The binder covers a largely helical surface of a bacterial nucleoid-associated protein, where methionine, leucine and alanine side chains lie among charged ones, many of them lysines. One part of this surface comes from near the start of the target chain and the other from near its end.

Target sequence: MFDKFKQAQNLMKMRSQAMQLKKKLEAITHSEEKDGCKVVVNGAQEVIKLEIDGQERRDVVDLINKASKEIQKESAKKMMEEGGGLSGLLGGMGGM

The binder is a helical minibinder of 74 residues, and it starts as: SPLDFKKYKEDFSFLVKMIIRLKEGKNVEKVAAAGIFYFLNVDDETAKDMDEAIDYVEKSGKSAEEMLKIVENA

Structure prediction before any mutation:
């Protein structure tokens, strides 16, 4: 009886923990610049800024971020359905 | 609850599938890892809707399997 509500509480905790982690990662930034192109990204794998020859391309940034988030969600679905096949592979190959 | 299952069909389907997998009790750590990876990639609006969806599923009295059918047919 109470065990079915335990899974819902676990999901709420996991989602809260992921949001807290995301906020910490968003505070980490990195920039690269080459041949008149400048890009700034954050630790949550979001593009913050893209300038091409001094012109900001918010249209491109929005598309990159939207596509990136969608493909990461699709990857998570694959991981869940396969019972952690990718996670098991990474755990078997990686020390740290 | 006035959840828009059609608009957020993908996210609700993932959520309900996680509940089913966690209830099975197999590969729980791997399923949880997939969930965290998914949740890191949702925006704030979707995150709010997922909280409401979790609460709705809990209060509805429907099984996770019943909820999956509803979401998938939305």
């Amino acid at each position: 009886m109470f065990d079915k509500f335990k899974q819902a509480q676990n999901l709420m905790k996991m989602r809260s923990q992921a949001m807290q982690l995301k906020k910490k990662l968003e505070a980490i930034t990195h920039s690269e610049e080459k041949d008149g192109c400048k890009v700034v990204v954050n630790g949550a794998q979001e593009v913050i800024k893209l300038e091409i020859d001094g012109q900001e391309r918010r249209d491109v940034v929005d598309l990159i971020n939207k596509a990136s988030k969608e493909i990461q969600k699709e990857s998570a679905k694959k991981m869940m359905e396969e019972g952690g096949g990718l996670s098991g592979l990474l755990g078997g190959m990686g020390g740290m | 609850s006035p959840l828009d299952f059609k608009k957020y069909k993908e996210d609700f389907s993932f959520l309900v599938k996680m509940i089913i997998r966690l209830k099975e009790g197999k590969n729980v750590e791997k399923v949880a890892a997939a969930g965290i990876f998914y949740f890191l990639n949702v925006d704030d609006e979707t995150a709010k809707d997922m909280d409401e969806a979790i609460d709705y599923v809990e209060k509805s009295g429907k099984s996770a399997e019943e909820m999956l059918k509803i979401v998938e047919n939305a």

All structures here are computed, and every change in binding is a prediction, not a measurement. Each mutant carries one substitution in the binder and is compared with the template, meaning the best design so far.

What happens with E to K at position 10? In the binder's first helix, E10 forms a salt bridge with target K77 but also sits near the like charges of target E70 and E74. The substitution is predicted to be harmless, and the template stays. K10 finds no steady partner, and the binder shifts on the target. Relief from repulsion may offset the lost salt bridge.

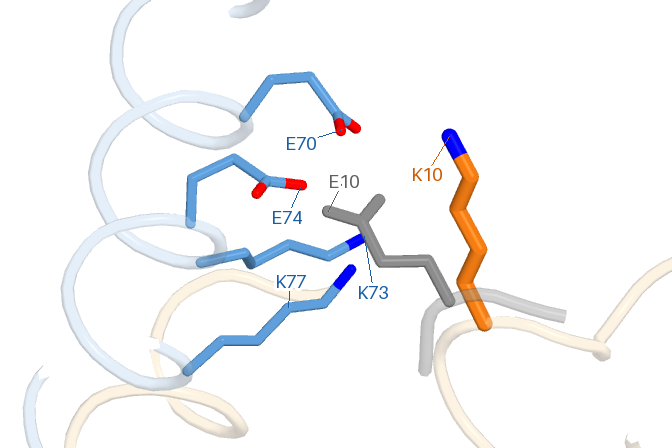
E to K at position 10, with the old side chain in gray, the new one in orange, and target E70, K73, E74 and K77 in blue. Throughout, dashed lines are the polar contacts of just the one model drawn; the text counts only contacts that most of the models share.

How does E to W at position 58 fare? E58, in the third helix, rests against target F5. The mutant scores about level with the template and is set aside. The tryptophan lies against target K4 and A8 instead, apparently an exchange of similar value.

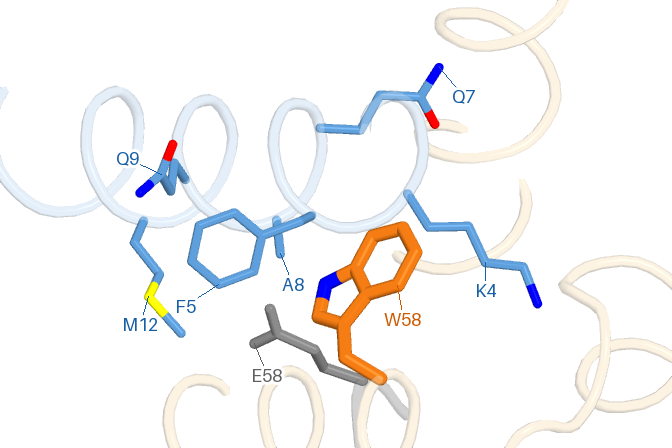
E to W at position 58, with target K4, F5 and A8 among the residues shown.

What does A to L at position 32 do? This alanine in the second helix touches target M14. The substitution is predicted to improve binding, and the mutant becomes the template. L32 meets target L11, and the binder settles differently: its M18 moves from target M14 to A8, and its I19 from target L11 to K4 and F5. The larger nonpolar side chain probably helps both through its own packing and by reseating the first helix.

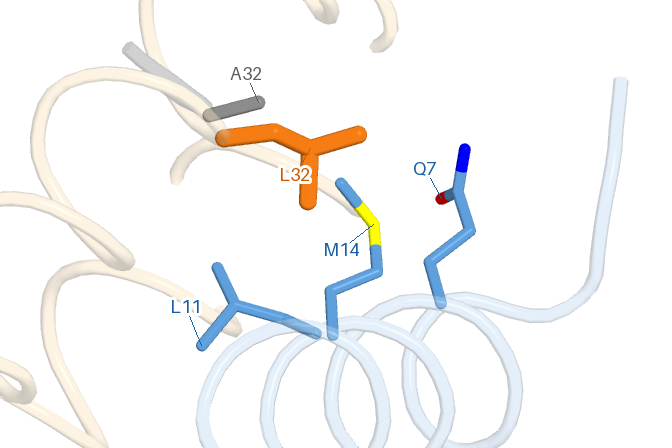
A to L at position 32, beside target Q7, L11 and M14.

What follows from I to F at position 54? In the new template, this third-helix isoleucine nestles against target F5, A8 and Q9. The result is a predicted loss, so I54 stays. Phenylalanine reaches the same residues, but binder L22 leaves target K4 and binder D44 loses its salt bridge with target R15. The ring may be too bulky to fit without disturbing other parts of the interface.

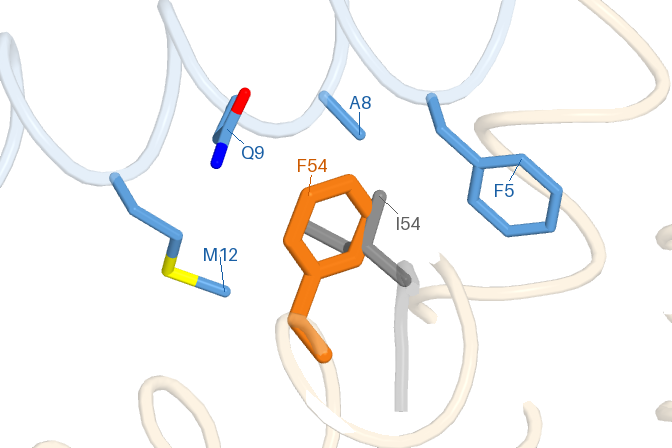
I to F at position 54, beside target F5, A8, Q9 and M12.

What about N to G at position 41? At the end of the second helix, N41 lies against target K69, Q72 and K73. The mutant scores below the template and is dropped. Glycine only grazes those residues, and the binder shifts, with its M18 losing target A8 and its I19 and L22 losing target K4. The asparagine side chain likely helps hold the binder in place, and glycine may also loosen the helix.

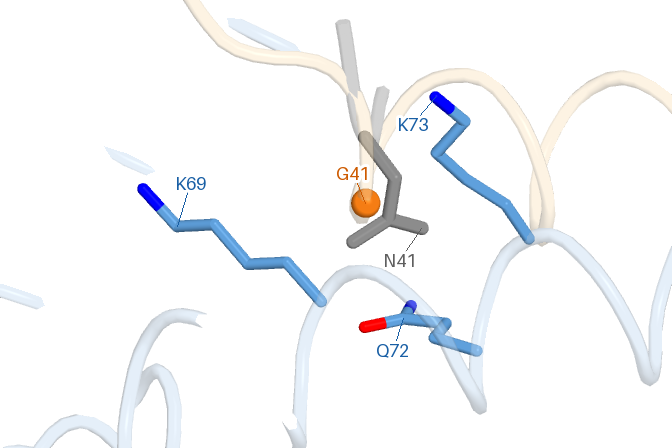
N to G at position 41, facing target K69, Q72 and K73.

How does the design respond to D to Q at position 44? D44, early in the third helix, makes a salt bridge with target R15. The substitution is predicted to be harmful and is not kept. Glutamine hardly reaches the arginine, which suggests that the negative charge is what counts and that a neutral polar group cannot stand in for it.

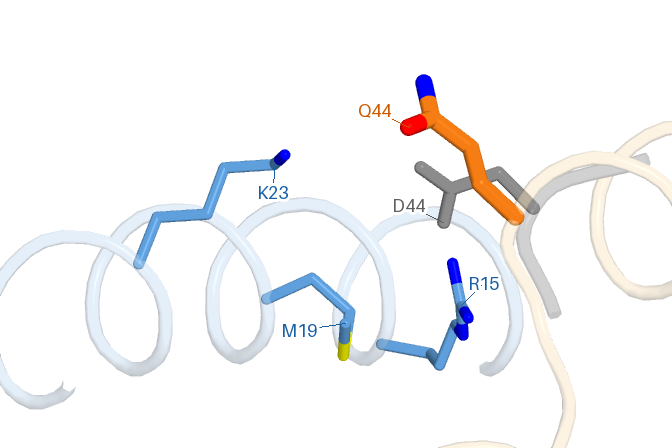
D to Q at position 44, near target R15, M19 and K23.

What comes of A to G at position 47? One turn further along, this alanine also touches target R15. Predicted binding is about the same, and the template is retained. Glycine makes only glancing contact with target M12 and R15, and some distant contacts lapse, including the salt bridge from binder E10 to target K73. The methyl group seems to add little, though the contacts do not explain why the other losses are tolerated.

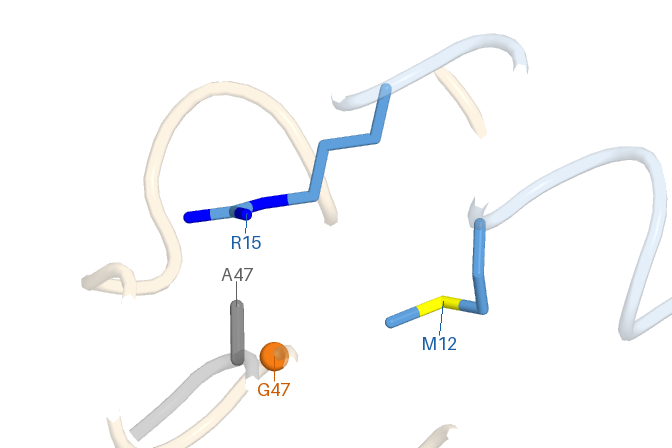
A to G at position 47, next to target M12 and R15.

What is the effect of D to T at position 51? In the template, this third-helix aspartate lies against target M12. The mutant brings a large predicted gain and becomes the template. T51 gives up the methionine contact and forms a backbone hydrogen bond with target Q9. A charged carboxylate is costly to shield from water beside a nonpolar side chain, so removing it may matter as much as adding the bond.

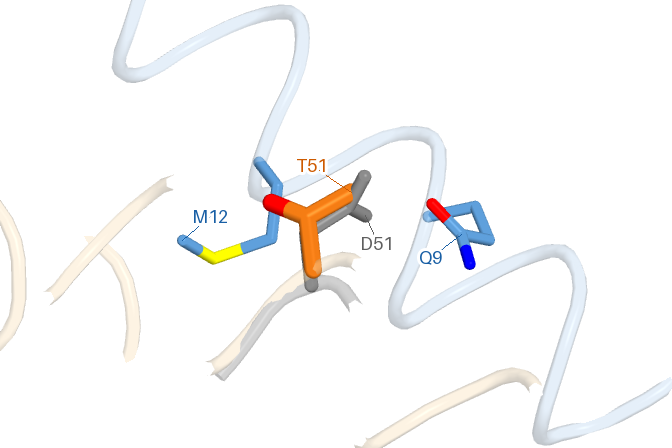
D to T at position 51, with target Q9 and M12.

How does F to I at position 37 compare? The ring of F37, in the second helix, contacts target Q72, A76 and M79. The substitution is predicted to be helpful and is carried forward with L32 and T51. Isoleucine keeps the same partners. Meanwhile binder R21 gains target L86 and the backbone of target E82, and binder L40 gains target R15, although binder M18 loses target M80. A more compact side chain may let its neighbors settle closer.

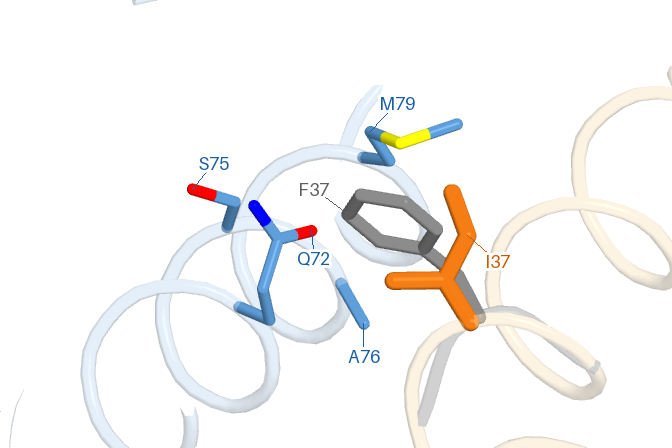
F to I at position 37, against target Q72, S75, A76 and M79.

What happens with T to D at position 51, now that I37 is present? T51 has its backbone hydrogen bond with target Q9. The mutant scores below the template, so threonine stays. Aspartate returns to target M12 and the bond is lost, as are the contacts of binder M18 with target L11 and binder R21 with target E82 and L86. The preference holds with either residue at position 37, which supports the idea that a charge is poorly placed here.

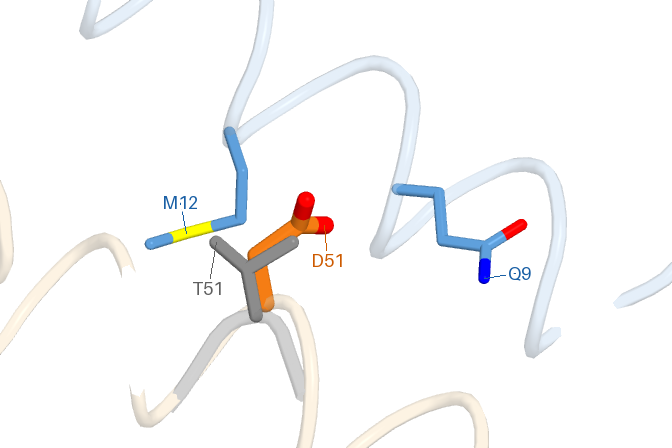
T to D at position 51, with target Q9 and M12.

What does M to H at position 18 do? M18 extends from the first helix to target A8 and L11. The substitution is predicted to impair binding severely and is rejected. Histidine touches target L11 but not A8, and binder L22 and K23 both come away from target K4. A rigid, polar ring is probably a poor replacement for a flexible chain that can mold itself to this nonpolar patch.

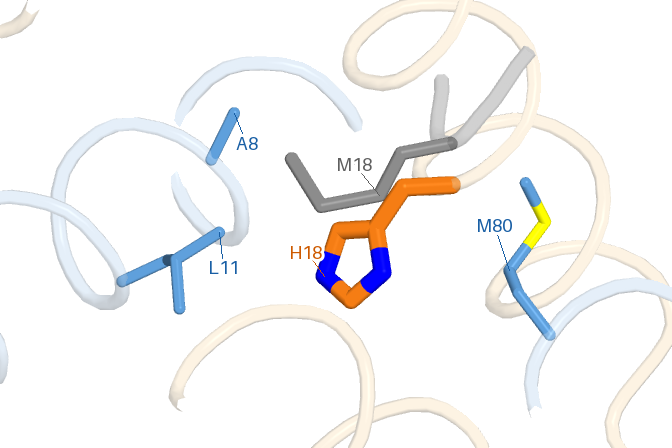
M to H at position 18, near target A8, L11 and M80.

How does K to E at position 23 fare? This first-helix lysine lies alongside target K4. The charge reversal is predicted to be harmless, and the template is unchanged. E23 keeps the contact and adds a salt bridge with that lysine, while binder E65 picks up target L89. The charge pair may be exposed to water, where salt bridges often contribute little.

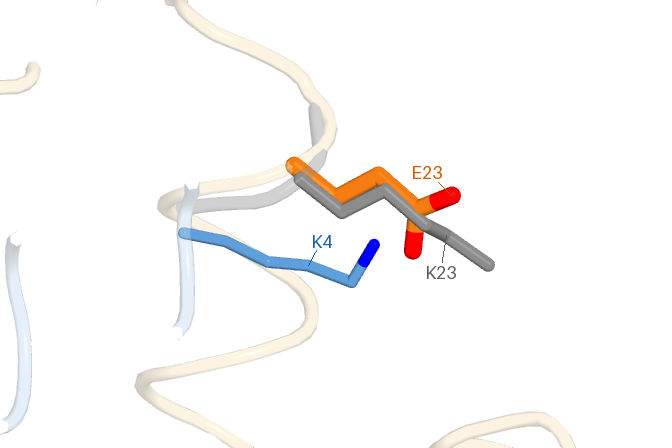
K to E at position 23, beside target K4.

What follows from N to L at position 41? The asparagine still sits against target K69, Q72 and K73. The outcome is a large predicted loss, and N41 stays. Leucine touches the same residues and even adds a backbone hydrogen bond with target K69, but binder D11 loses its salt bridge with target K73 and binder R21 loses contacts at target M80 and E82. Since glycine also scores lower, this polar site seems to need a side chain that both fills the space and is polar itself.

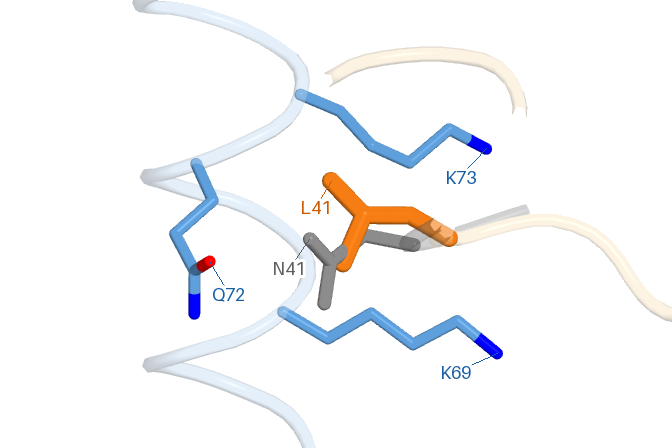
N to L at position 41, facing target K69, Q72 and K73.

What does I to F at position 54 do in a template with I37 and T51? Isoleucine again contacts target F5, A8 and Q9. This mutant scores far below the template and is discarded. The ring loses target F5, and binder I19 separates from target K4, among other losses. A new hydrogen bond from binder E58 to target Q9 does not compensate. Both results at this position suggest a space better shaped for isoleucine than for an aromatic ring.

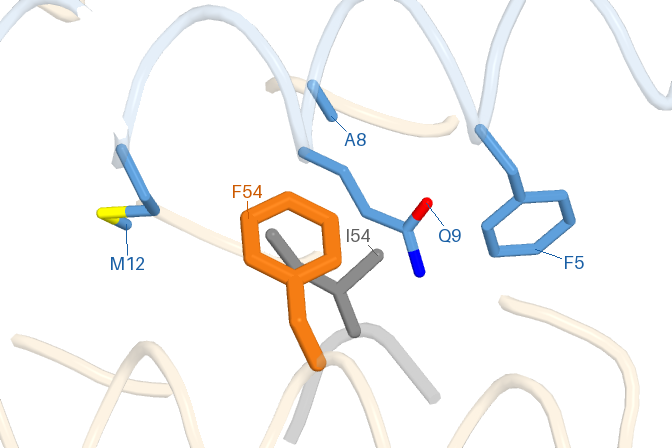
I to F at position 54, with target F5, A8, Q9 and M12.

What about R to Q at position 21? From the first helix, R21 hydrogen bonds to the backbone of target M80, E82 and G83 and leans on target M80 and L86. The mutant scores about level with the template, which keeps R21. Glutamine bonds to the backbone of target G85 and touches target G84 and L86, while binder N27 bonds to the backbone of target G83. This glycine-rich stretch appears to offer alternative contacts of similar worth.

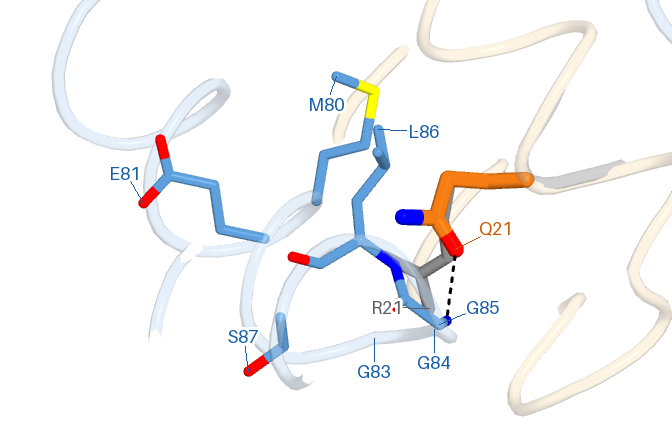
R to Q at position 21, with target residues including M80, G83, G84, G85 and L86.

What comes of G to V at position 35? This glycine in the second helix just brushes target L11. The substitution is predicted to be very harmful, so glycine stays. Valine reaches target M14, and the binder shifts, with its E10 losing target K73 and K77 even as its D11 pairs with target K77. Although new contacts form, the added bulk probably pushes the binder out of a better arrangement.

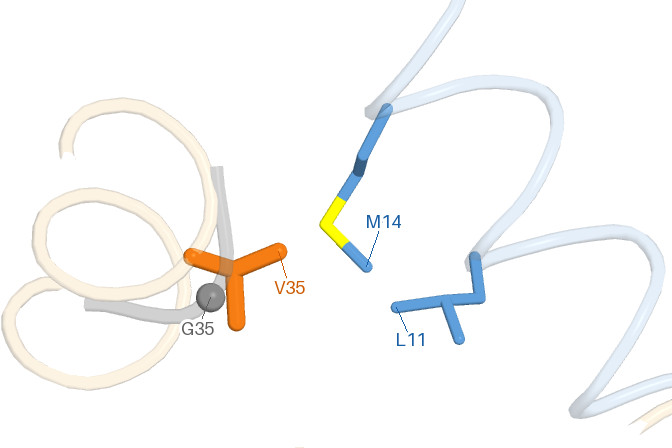
G to V at position 35, next to target L11 and M14.

How does E to W at position 24 compare? At the end of the first helix, E24 touches target G85. Predicted binding is essentially unchanged, and the substitution is not adopted. Tryptophan only skims target G84; binder M18 regains target M80, while binder R21 loses target E82 and L86. The large ring seems to find little to bury itself against at this edge.

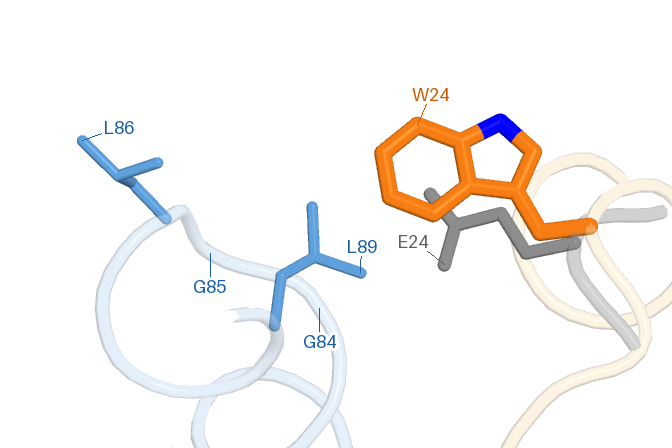
E to W at position 24, near target G84, G85, L86 and L89.

The best design overall combines A to L at position 32, F to I at position 37 and D to T at position 51. It scores far above the starting design, and its interface is predicted with confidence.

Final sequence: SPLDFKKYKEDFSFLVKMIIRLKEGKNVEKVLAAGIIYFLNVDDETAKDMTEAIDYVEKSGKSAEEMLKIVENA

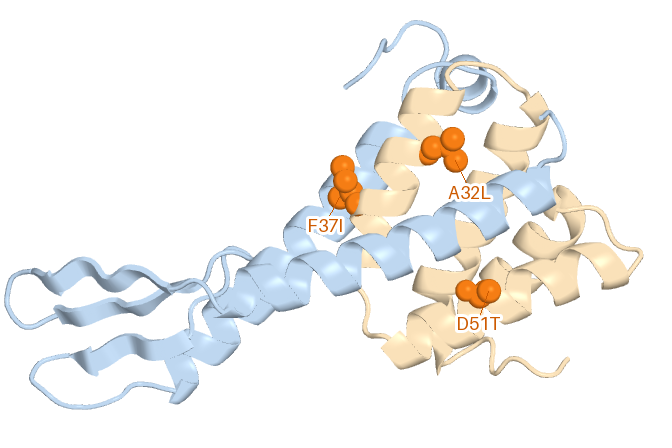
The final complex, with the target in pale blue, the binder in pale orange and the side chains that differ from the start as orange spheres.

The predictions favor a binder that covers the target's nonpolar patches with side chains of moderate size. Binder M18 and L32 meet target L11, I54 fits against target F5 and A8, and I37 lies on target A76 and M79. Isoleucine is preferred to phenylalanine at both 37 and 54. Binder F14 and Y38 also line the modelled interface around target A76, though no mutant tests them.

Around this core, the predictions favor asparagine at 41 against target K69, Q72 and K73, a negative charge at 44 opposite target R15, and neutral threonine at 51 near target Q9. The substitutions tried at binder positions 10, 21, 23, 24, 47 and 58 make little predicted difference, even when they add a salt bridge or a large ring. The choices to avoid are a polar ring at 18, valine's bulk in place of glycine at 35, glycine or leucine at 41, loss of the charge at 44, aspartate at 51 and phenylalanine at 54.